# Tuning a minibinder against an oomycete peroxisomal membrane protein

The target, a peroxisomal membrane protein from Oomycota (possibly just one domain): MIRNDCFVRTKALTSASIGVVGEIIAHGLKNKSLNGLSTRRMAAFGLYGGVMTAPIMHLWYGFLEKYRVNGKSLSPTLKLLLDRLVLTPPFLTITMTCLSLLTGSTIKSTKELLRRNYVAALMMNWKVWTCTQYLSFNYIPPHLRVFWGNIVALWWNCYLSLSS

The starting design, an 85-residue minibinder: GMFVVLWLNVVISLFIYILRQQPKHSKFDRYMLRGLRKMAKYNIKMAKREKKRKGISKKEKKIFKKSIKISKIQLKEVEKLLAKN

Folding the sequences together gives this model.
Amino acid sequence: MIRNDCFVRTKALTSASIGVVGEIIAHGLKNKSLNGLSTRRMAAFGLYGGVMTAPIMHLWYGFLEKYRVNGKSLSPTLKLLLDRLVLTPPFLTITMTCLSLLTGSTIKSTKELLRRNYVAALMMNWKVWTCTQYLSFNYIPPHLRVFWGNIVALWWNCYLSLSS
Amino acid sequence: GMFVVLWLNVVISLFIYILRQQPKHSKFDRYMLRGLRKMAKYNIKMAKREKKRKGISKKEKKIFKKSIKISKIQLKEVEKLLAKN
Repeated sequence: MIRNDCFVRTKALTSASIGVVGEIIAHGLKNKSLNGLSTRRMAAFGLYGGVMTAPIMHLWYGFLEKYRVNGKSLSPTLKLLLDRLVLTPPFLTITMTCLSLLTGSTIKSTKELLRRNYVAALMMNWKVWTCTQYLSFNYIPPHLRVFWGNIVALWWNCYLSLSS
Repeated sequence: GMFVVLWLNVVISLFIYILRQQPKHSKFDRYMLRGLRKMAKYNIKMAKREKKRKGISKKEKKIFKKSIKISKIQLKEVEKLLAKN
């Protein structure tokens, strides 16, 4: 119980930081300088990471770890399948919509962004997280897996920033 | 559209696979089964509507026919699991 509150705060700060750093990197890649960096965009990505992404992931993974099939925990393969096939499509829709609106886009612009980019983003999400989780399980020592996950998350947030 | 119909087929199949492995279902598991029943019924309705859409290609129509068949099988399996408890 006490550890849950600490974990949620740490995860929220980490996700917010990854959101902000990802936007900074994406802006630099797009414009080849840090000139014109938007405070609103940094706040949107940071806020979404801390307020939406971190709590949702905490609840989801809490569920995956607690759920039992015949007294046994879900296999890693099943957890991956649930992550990519069940959670990710609706969560990506929410993410792209919320980030677009938080950065000041209209509802019409947001619908067009989804029409253009959603399928590509979903496919990229599936490729990236499936490959990196496979690498994490097979090649990354257990004590470094959180760090590895955060690196992948930074890349993913940069991708989202570039796509918006 | 086609993505949602196929996605729901995959989601329902995955949860049926998980729930079939359990000899007994908790109150939460039964709630999930009722949700899966609704999702399967919705998917049949949506796929039938899309199959009748004007301008639909022959390949798309065939895919929706398969999805309807799969959804009906999924609905039967969910009802069977609900009746078991």

The site was largely hydrophobic. The target's helices supplied Phe63, a stretch from Leu78 to Pro90 rich in leucine, and a patch formed by Val119, Leu122, Met123 and Trp126. Beside these ran a target loop from Tyr67 to Asn70. The binder laid helix 1 along the hydrophobic stretch, while the following loop and the start of helix 2 gathered around the target's Tyr67.

All structures and binding outcomes here were computational predictions, and none was measured. Each trial mutated the baseline, the best design up to that point, and was compared with it.

## Helix 1 and the contacts around Tyr67

Trial 1 combined W7Y + Q22N + P23K + D29Q. The binder's Trp7, in helix 1, had hydrogen-bonded to the backbone of the target's Leu85 and rested on Pro89 and Pro90. Its loop residue Gln22 and helix 2 residue Asp29 had both hydrogen-bonded to the target's Tyr67. Gln22 also touched Val69, and Pro23 grazed Asn70.

The variant ranked far lower and could not be placed reliably on the target. Altering several hydrogen-bonding side chains at once may have removed too much anchoring, but no single mutation could be blamed.

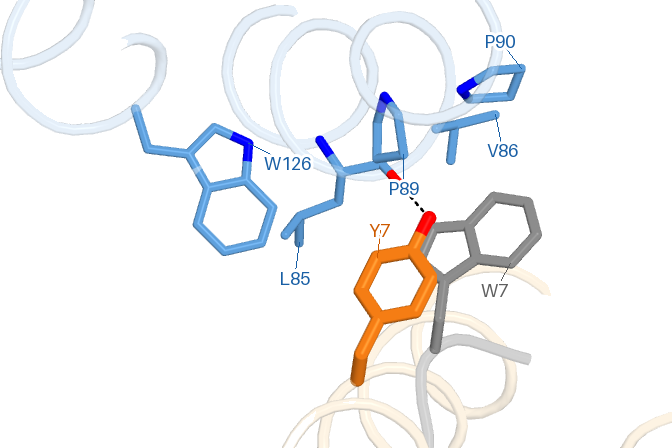
W7Y near the target's Leu85, Val86, Pro89, Pro90 and Trp126, with the old side chain gray, the new one orange and target residues blue. Only one of the repeated predictions is pictured each time, with dashes for its possible hydrogen bonds; the discussion ignores those that don't recur across predictions.

Trial 2 made F28V in helix 2, where the phenylalanine had lain against the target's Phe63 and Tyr67. Predicted binding was improved, and this became the baseline. Val28 only brushed Phe63, so added contact at this position did not explain the gain. Perhaps a smaller side chain let its neighbors settle more easily around Tyr67.

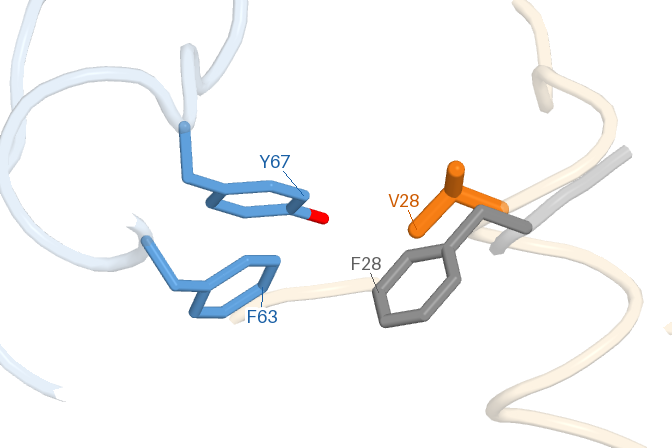
F28V beside the target's Phe63 and Tyr67.

## The helical bundle and position 7

Trial 3 introduced I16K + Y42I + F64L + L81M across the binder's three helices, at positions with no consistent target contact. The result was a predicted loss. The new side chains also stayed clear of the target, although the binder's Val10 and Leu14 gained contact with Leu85 and its Gln21 left Val69. Replacing these hydrophobic residues may have disturbed the bundle's own packing.

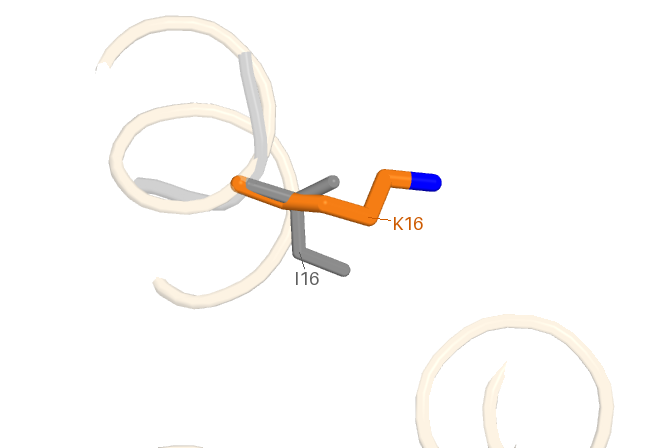
I16K, with no target residue near enough to draw.

Trial 4 tested Y17F + L33A + S71T + I73K, again spanning all three helices. None of these residues steadily touched the target in the baseline. Predicted binding was essentially unchanged, and the mutations were not kept. The replacements formed no lasting contacts, and the binder's Asp29 stopped resting against Tyr67 at little apparent cost.

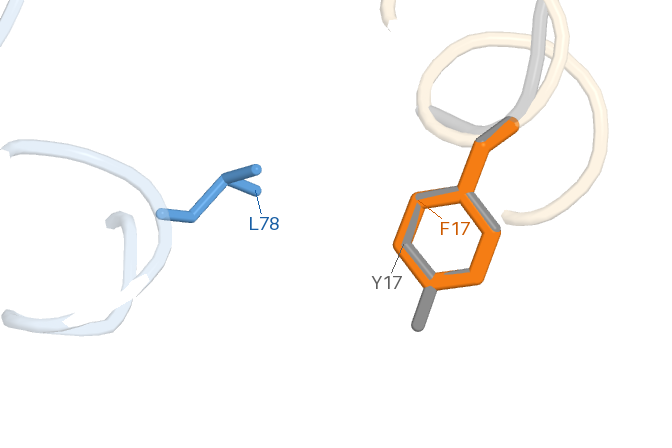
Y17F near the target's Leu78.

Trial 5 made W7H alone, replacing the tryptophan that bonded to the target's Leu85 backbone and leaned on Pro89 and Pro90. This design ranked higher and became the baseline.

His7 preserved the hydrogen bond but nestled against Leu85 and Trp126 instead of the prolines. Histidine, like tryptophan, can donate a hydrogen bond from a ring nitrogen, and its smaller ring may have fitted better. Other contacts shifted too: the binder's Val11 reached Leu85, Tyr17 reached Val69 and Leu19 reached Tyr67. Meanwhile Phe3 left Leu122, Phe15 left Leu82, and Gln22 lost its bond to Tyr67.

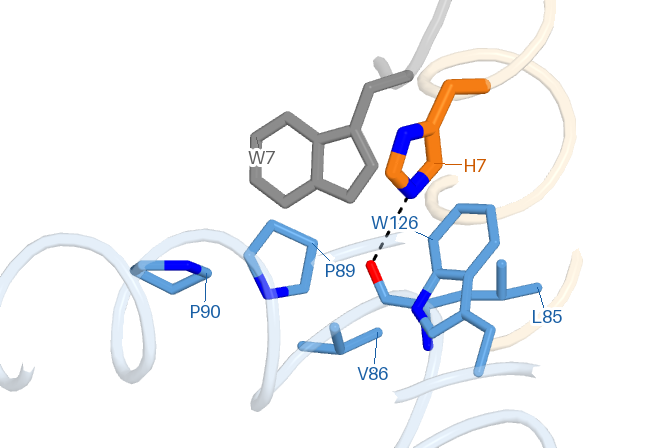
W7H among the target's Leu85, Val86, Pro89, Pro90 and Trp126.

Trial 6 applied L33A + L36A + K51A in helix 2 together with K76A in helix 3, all at positions lacking steady target contact. The combination was computed to be favorable and was carried forward.

The alanines did not engage the target either. However, the binder's Phe3 regained Leu122, and Gln22 recovered its hydrogen bond to Tyr67 and its contact with Val69. Val11 moved off Val86, and Tyr17 off Val69 and Leu78. Alanine favors helices, so the set may have steadied or subtly repositioned the scaffold. No individual mutation could be credited, and L33A had also appeared in the neutral trial 4.

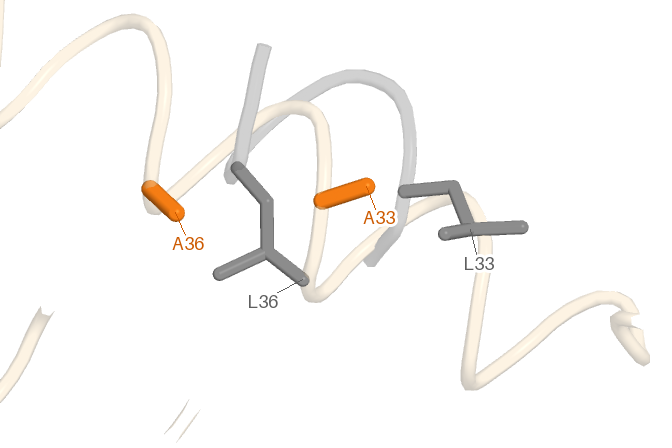
L33A and L36A, with no target residue within drawing range.

## Helix 2 and the early turns of helix 1

Trial 7 made K45R at a helix 2 position that did not regularly meet the target. Predicted affinity stayed about level, so the baseline stood. Arginine kept the positive charge and likewise found no target partner, which probably left the interface undisturbed.

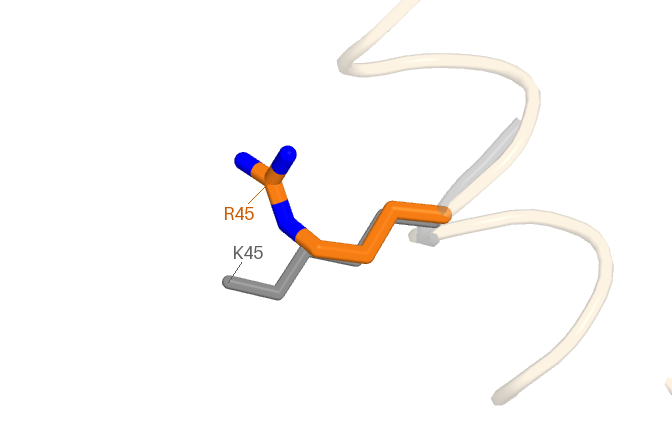
K45R, with no target residue close enough to show.

Trial 8 made R30M. The helix 2 arginine had no stable target contact, although it sat next to Asp29 in the sequence. Predicted binding was reduced. Met30 stayed off the target and Asp29 gained packing against Tyr67, but the binder's Gln22 lost hydrogen bonds to the backbone of the target's Arg68 and Asn70. The arginine may have indirectly helped position the binder's loop.

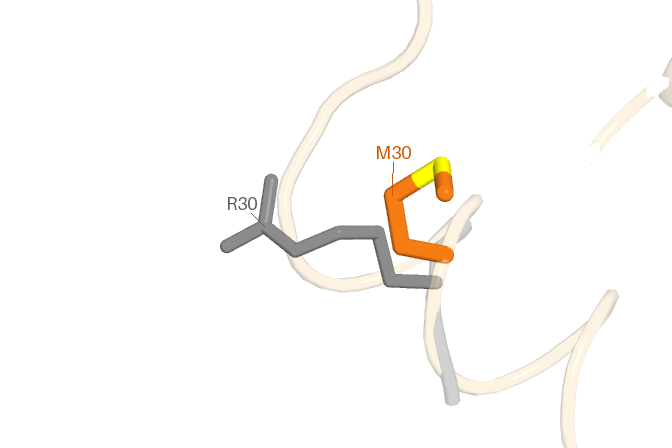
R30M, with no target residue near enough to appear.

Trial 9 introduced V11Y in helix 1, where the valine had sat against the target's Leu85. A large predicted loss followed, and no dependable bound arrangement emerged. Tyrosine is much longer than valine and ends in a polar hydroxyl, so it probably could not fit this close hydrophobic contact.

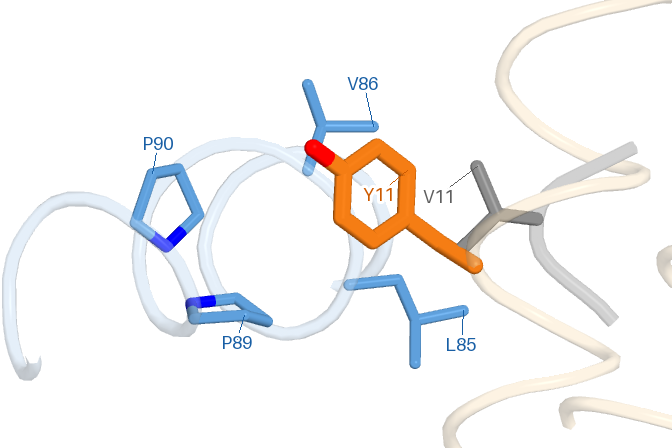
V11Y near the target's Leu85, Val86, Pro89 and Pro90.

Trial 10 made M46Y in helix 2, replacing a methionine without persistent target contact. The variant ranked about the same and was not adopted. Tyr46 made no steady contact either, though the binder's His7 lost its packing against Leu85. The extra bulk was apparently tolerated away from the interface.

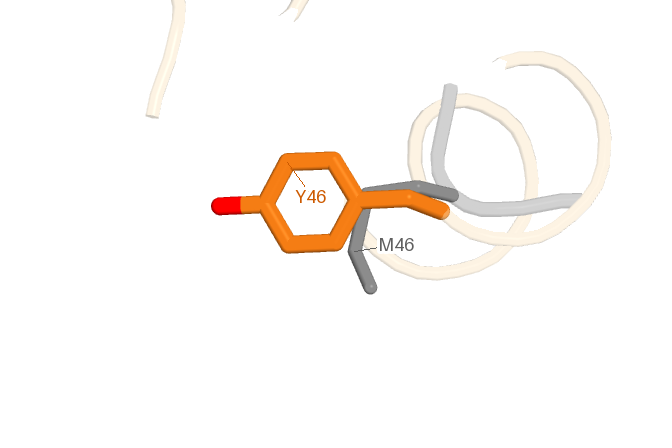
M46Y, with no target residue close enough to draw.

Trial 11 tested F3M near the start of helix 1, where the phenylalanine had covered the target's Leu122, Met123 and Trp126. Predicted binding barely changed, and Phe3 was retained. Met3 touched Val119 instead, suggesting that this patch could accept a flexible hydrophobic chain as well as an aromatic ring.

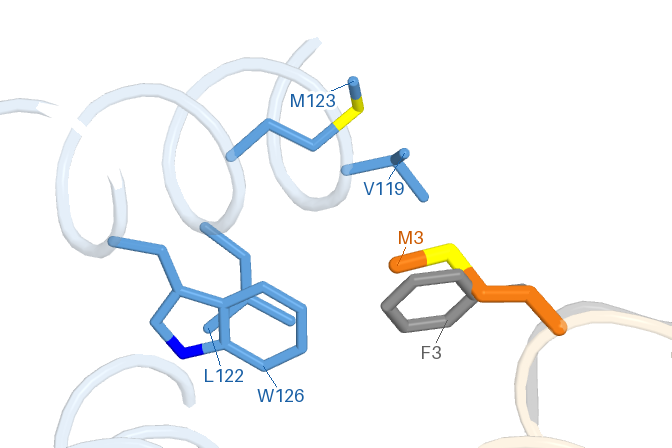
F3M beside the target's Val119, Leu122, Met123 and Trp126.

## The face of helix 1 and the adjoining loop

Trial 12 combined H7W + Q22N + V28L + I73K. The binder's His7 had bonded to the Leu85 backbone and touched Leu85 and Trp126. Gln22 had bonded to Tyr67 and the backbone of Arg68 and Asn70 while touching Val69. Val28 by now rested on Phe63 and Tyr67, and Ile73 had no steady partner. Predicted affinity was far lower.

Trp7 kept the hydrogen bond but lay on Val86, Pro89 and Pro90. The shorter Asn22 kept the backbone bonds but lost Tyr67 and Val69. Leu28 added a contact with the target's Lys66, and Lys73 remained uninvolved. Elsewhere, the binder's Phe3 left Met123 and Trp126, Val11 traded Leu85 for Val86, Ile18 reached Leu82, and Gln21's backbone bonded to Asn70. Undoing the favorable W7H plausibly contributed, as might the changes at 22 and 28, but their effects could not be separated.

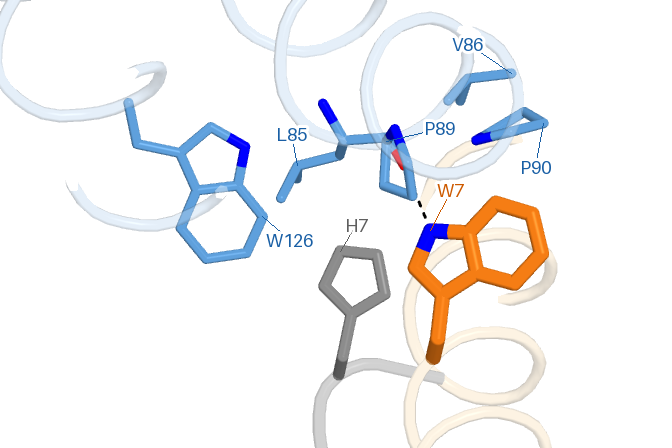
H7W among the target's Leu85, Val86, Pro89, Pro90 and Trp126.

Trial 13 made V11K, replacing the valine that touched the target's Leu85. This was computed to be strongly unfavorable, and the binding position became uncertain. Burying a charge against leucine is costly. Together with V11Y, the result suggested that long side chains with polar ends did not suit this spot.

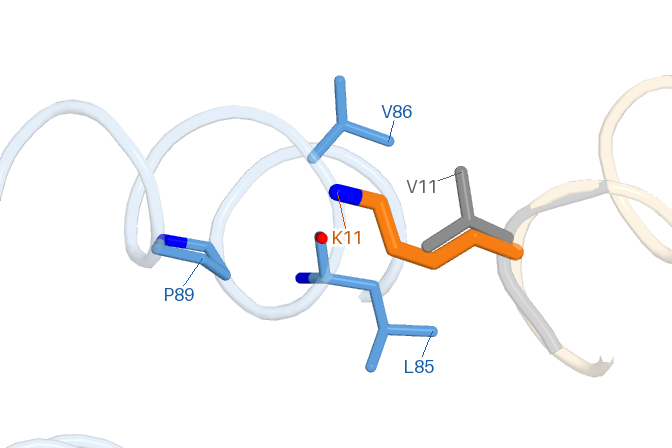
V11K overlaid on the earlier design's pose, near the target's Leu85, Val86 and Pro89.

Trial 14 introduced F3I + L14A + I18E + Q22F. In helix 1, Phe3 had contacted the target's Leu122, Met123 and Trp126, Leu14 had met Leu81, and Ile18 had bridged Tyr67 and Leu78. Gln22 had hydrogen-bonded to the target's loop.

The design ranked much lower, with no trustworthy model of the complex. The set trimmed hydrophobic side chains, put a charge against a nonpolar surface and removed Gln22's hydrogen-bonding amide. Any of these could have mattered.

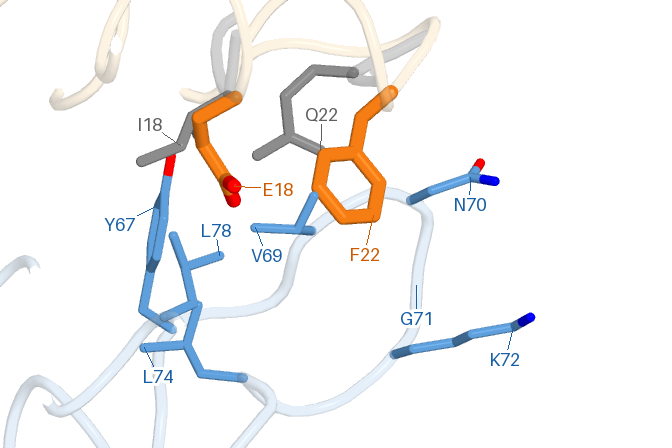
I18E and Q22F overlaid on the earlier design's pose, near target residues including Tyr67, Val69, Asn70 and Leu78.

Trial 15 made I18R alone, changing the helix 1 residue that lay against the target's Tyr67 and Leu78. Predicted binding was sharply reduced, and the binder had no well-defined placement. Both charges tried here had accompanied large predicted losses, although only arginine was tested alone. The position probably needed a nonpolar side chain.

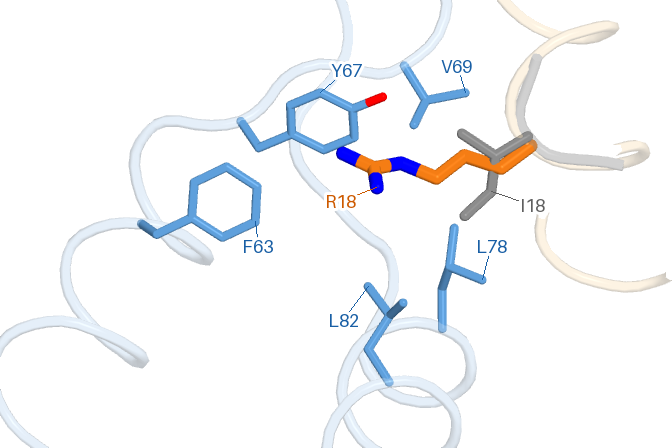
I18R overlaid on the earlier design's pose, near the target's Phe63, Tyr67, Val69, Leu78 and Leu82.

## What this target wants from a binder

The best design came from trial 6 and carried W7H + F28V + L33A + L36A + K51A + K76A. It ranked far higher than the start, and its interface was modelled with confidence.

The final sequence: GMFVVLHLNVVISLFIYILRQQPKHSKVDRYMARGARKMAKYNIKMAKREAKRKGISKKEKKIFKKSIKISKIQLAEVEKLLAKN

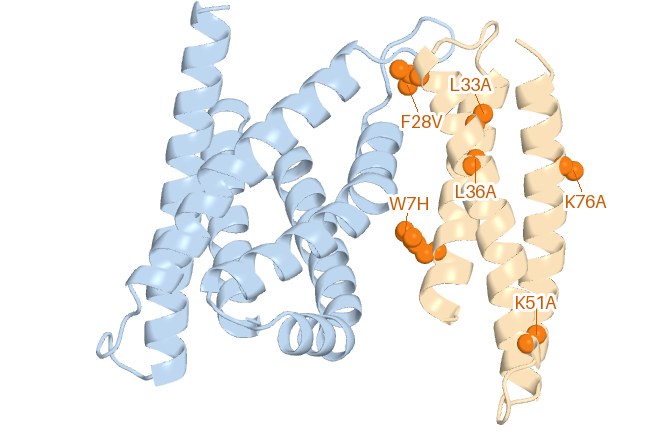
The final complex, with the target pale blue, the binder pale orange and the side chains that differ from the start as orange spheres.

The predictions favored a hydrophobic face on helix 1, with the binder's Val11 on the target's Leu85, Leu14 on Leu81, Phe15 on Val86, and Ile18 between Tyr67 and Leu78. At position 7 they preferred histidine to tryptophan, bonding to the Leu85 backbone beside Trp126. Position 3 accepted phenylalanine or methionine.

Around the target's Tyr67, they favored valine over phenylalanine at binder position 28. The best design also kept Gln22 and Asp29 as hydrogen-bond partners for that tyrosine, Met32 against it and Gln21 on Val69, although none of these was tested alone.

The predictions argued against bulk or charge at position 11, charge at position 18, and methionine in place of Arg30. They also counseled care with the scaffold, where mutations that never steadily touched the target could raise or lower predicted binding.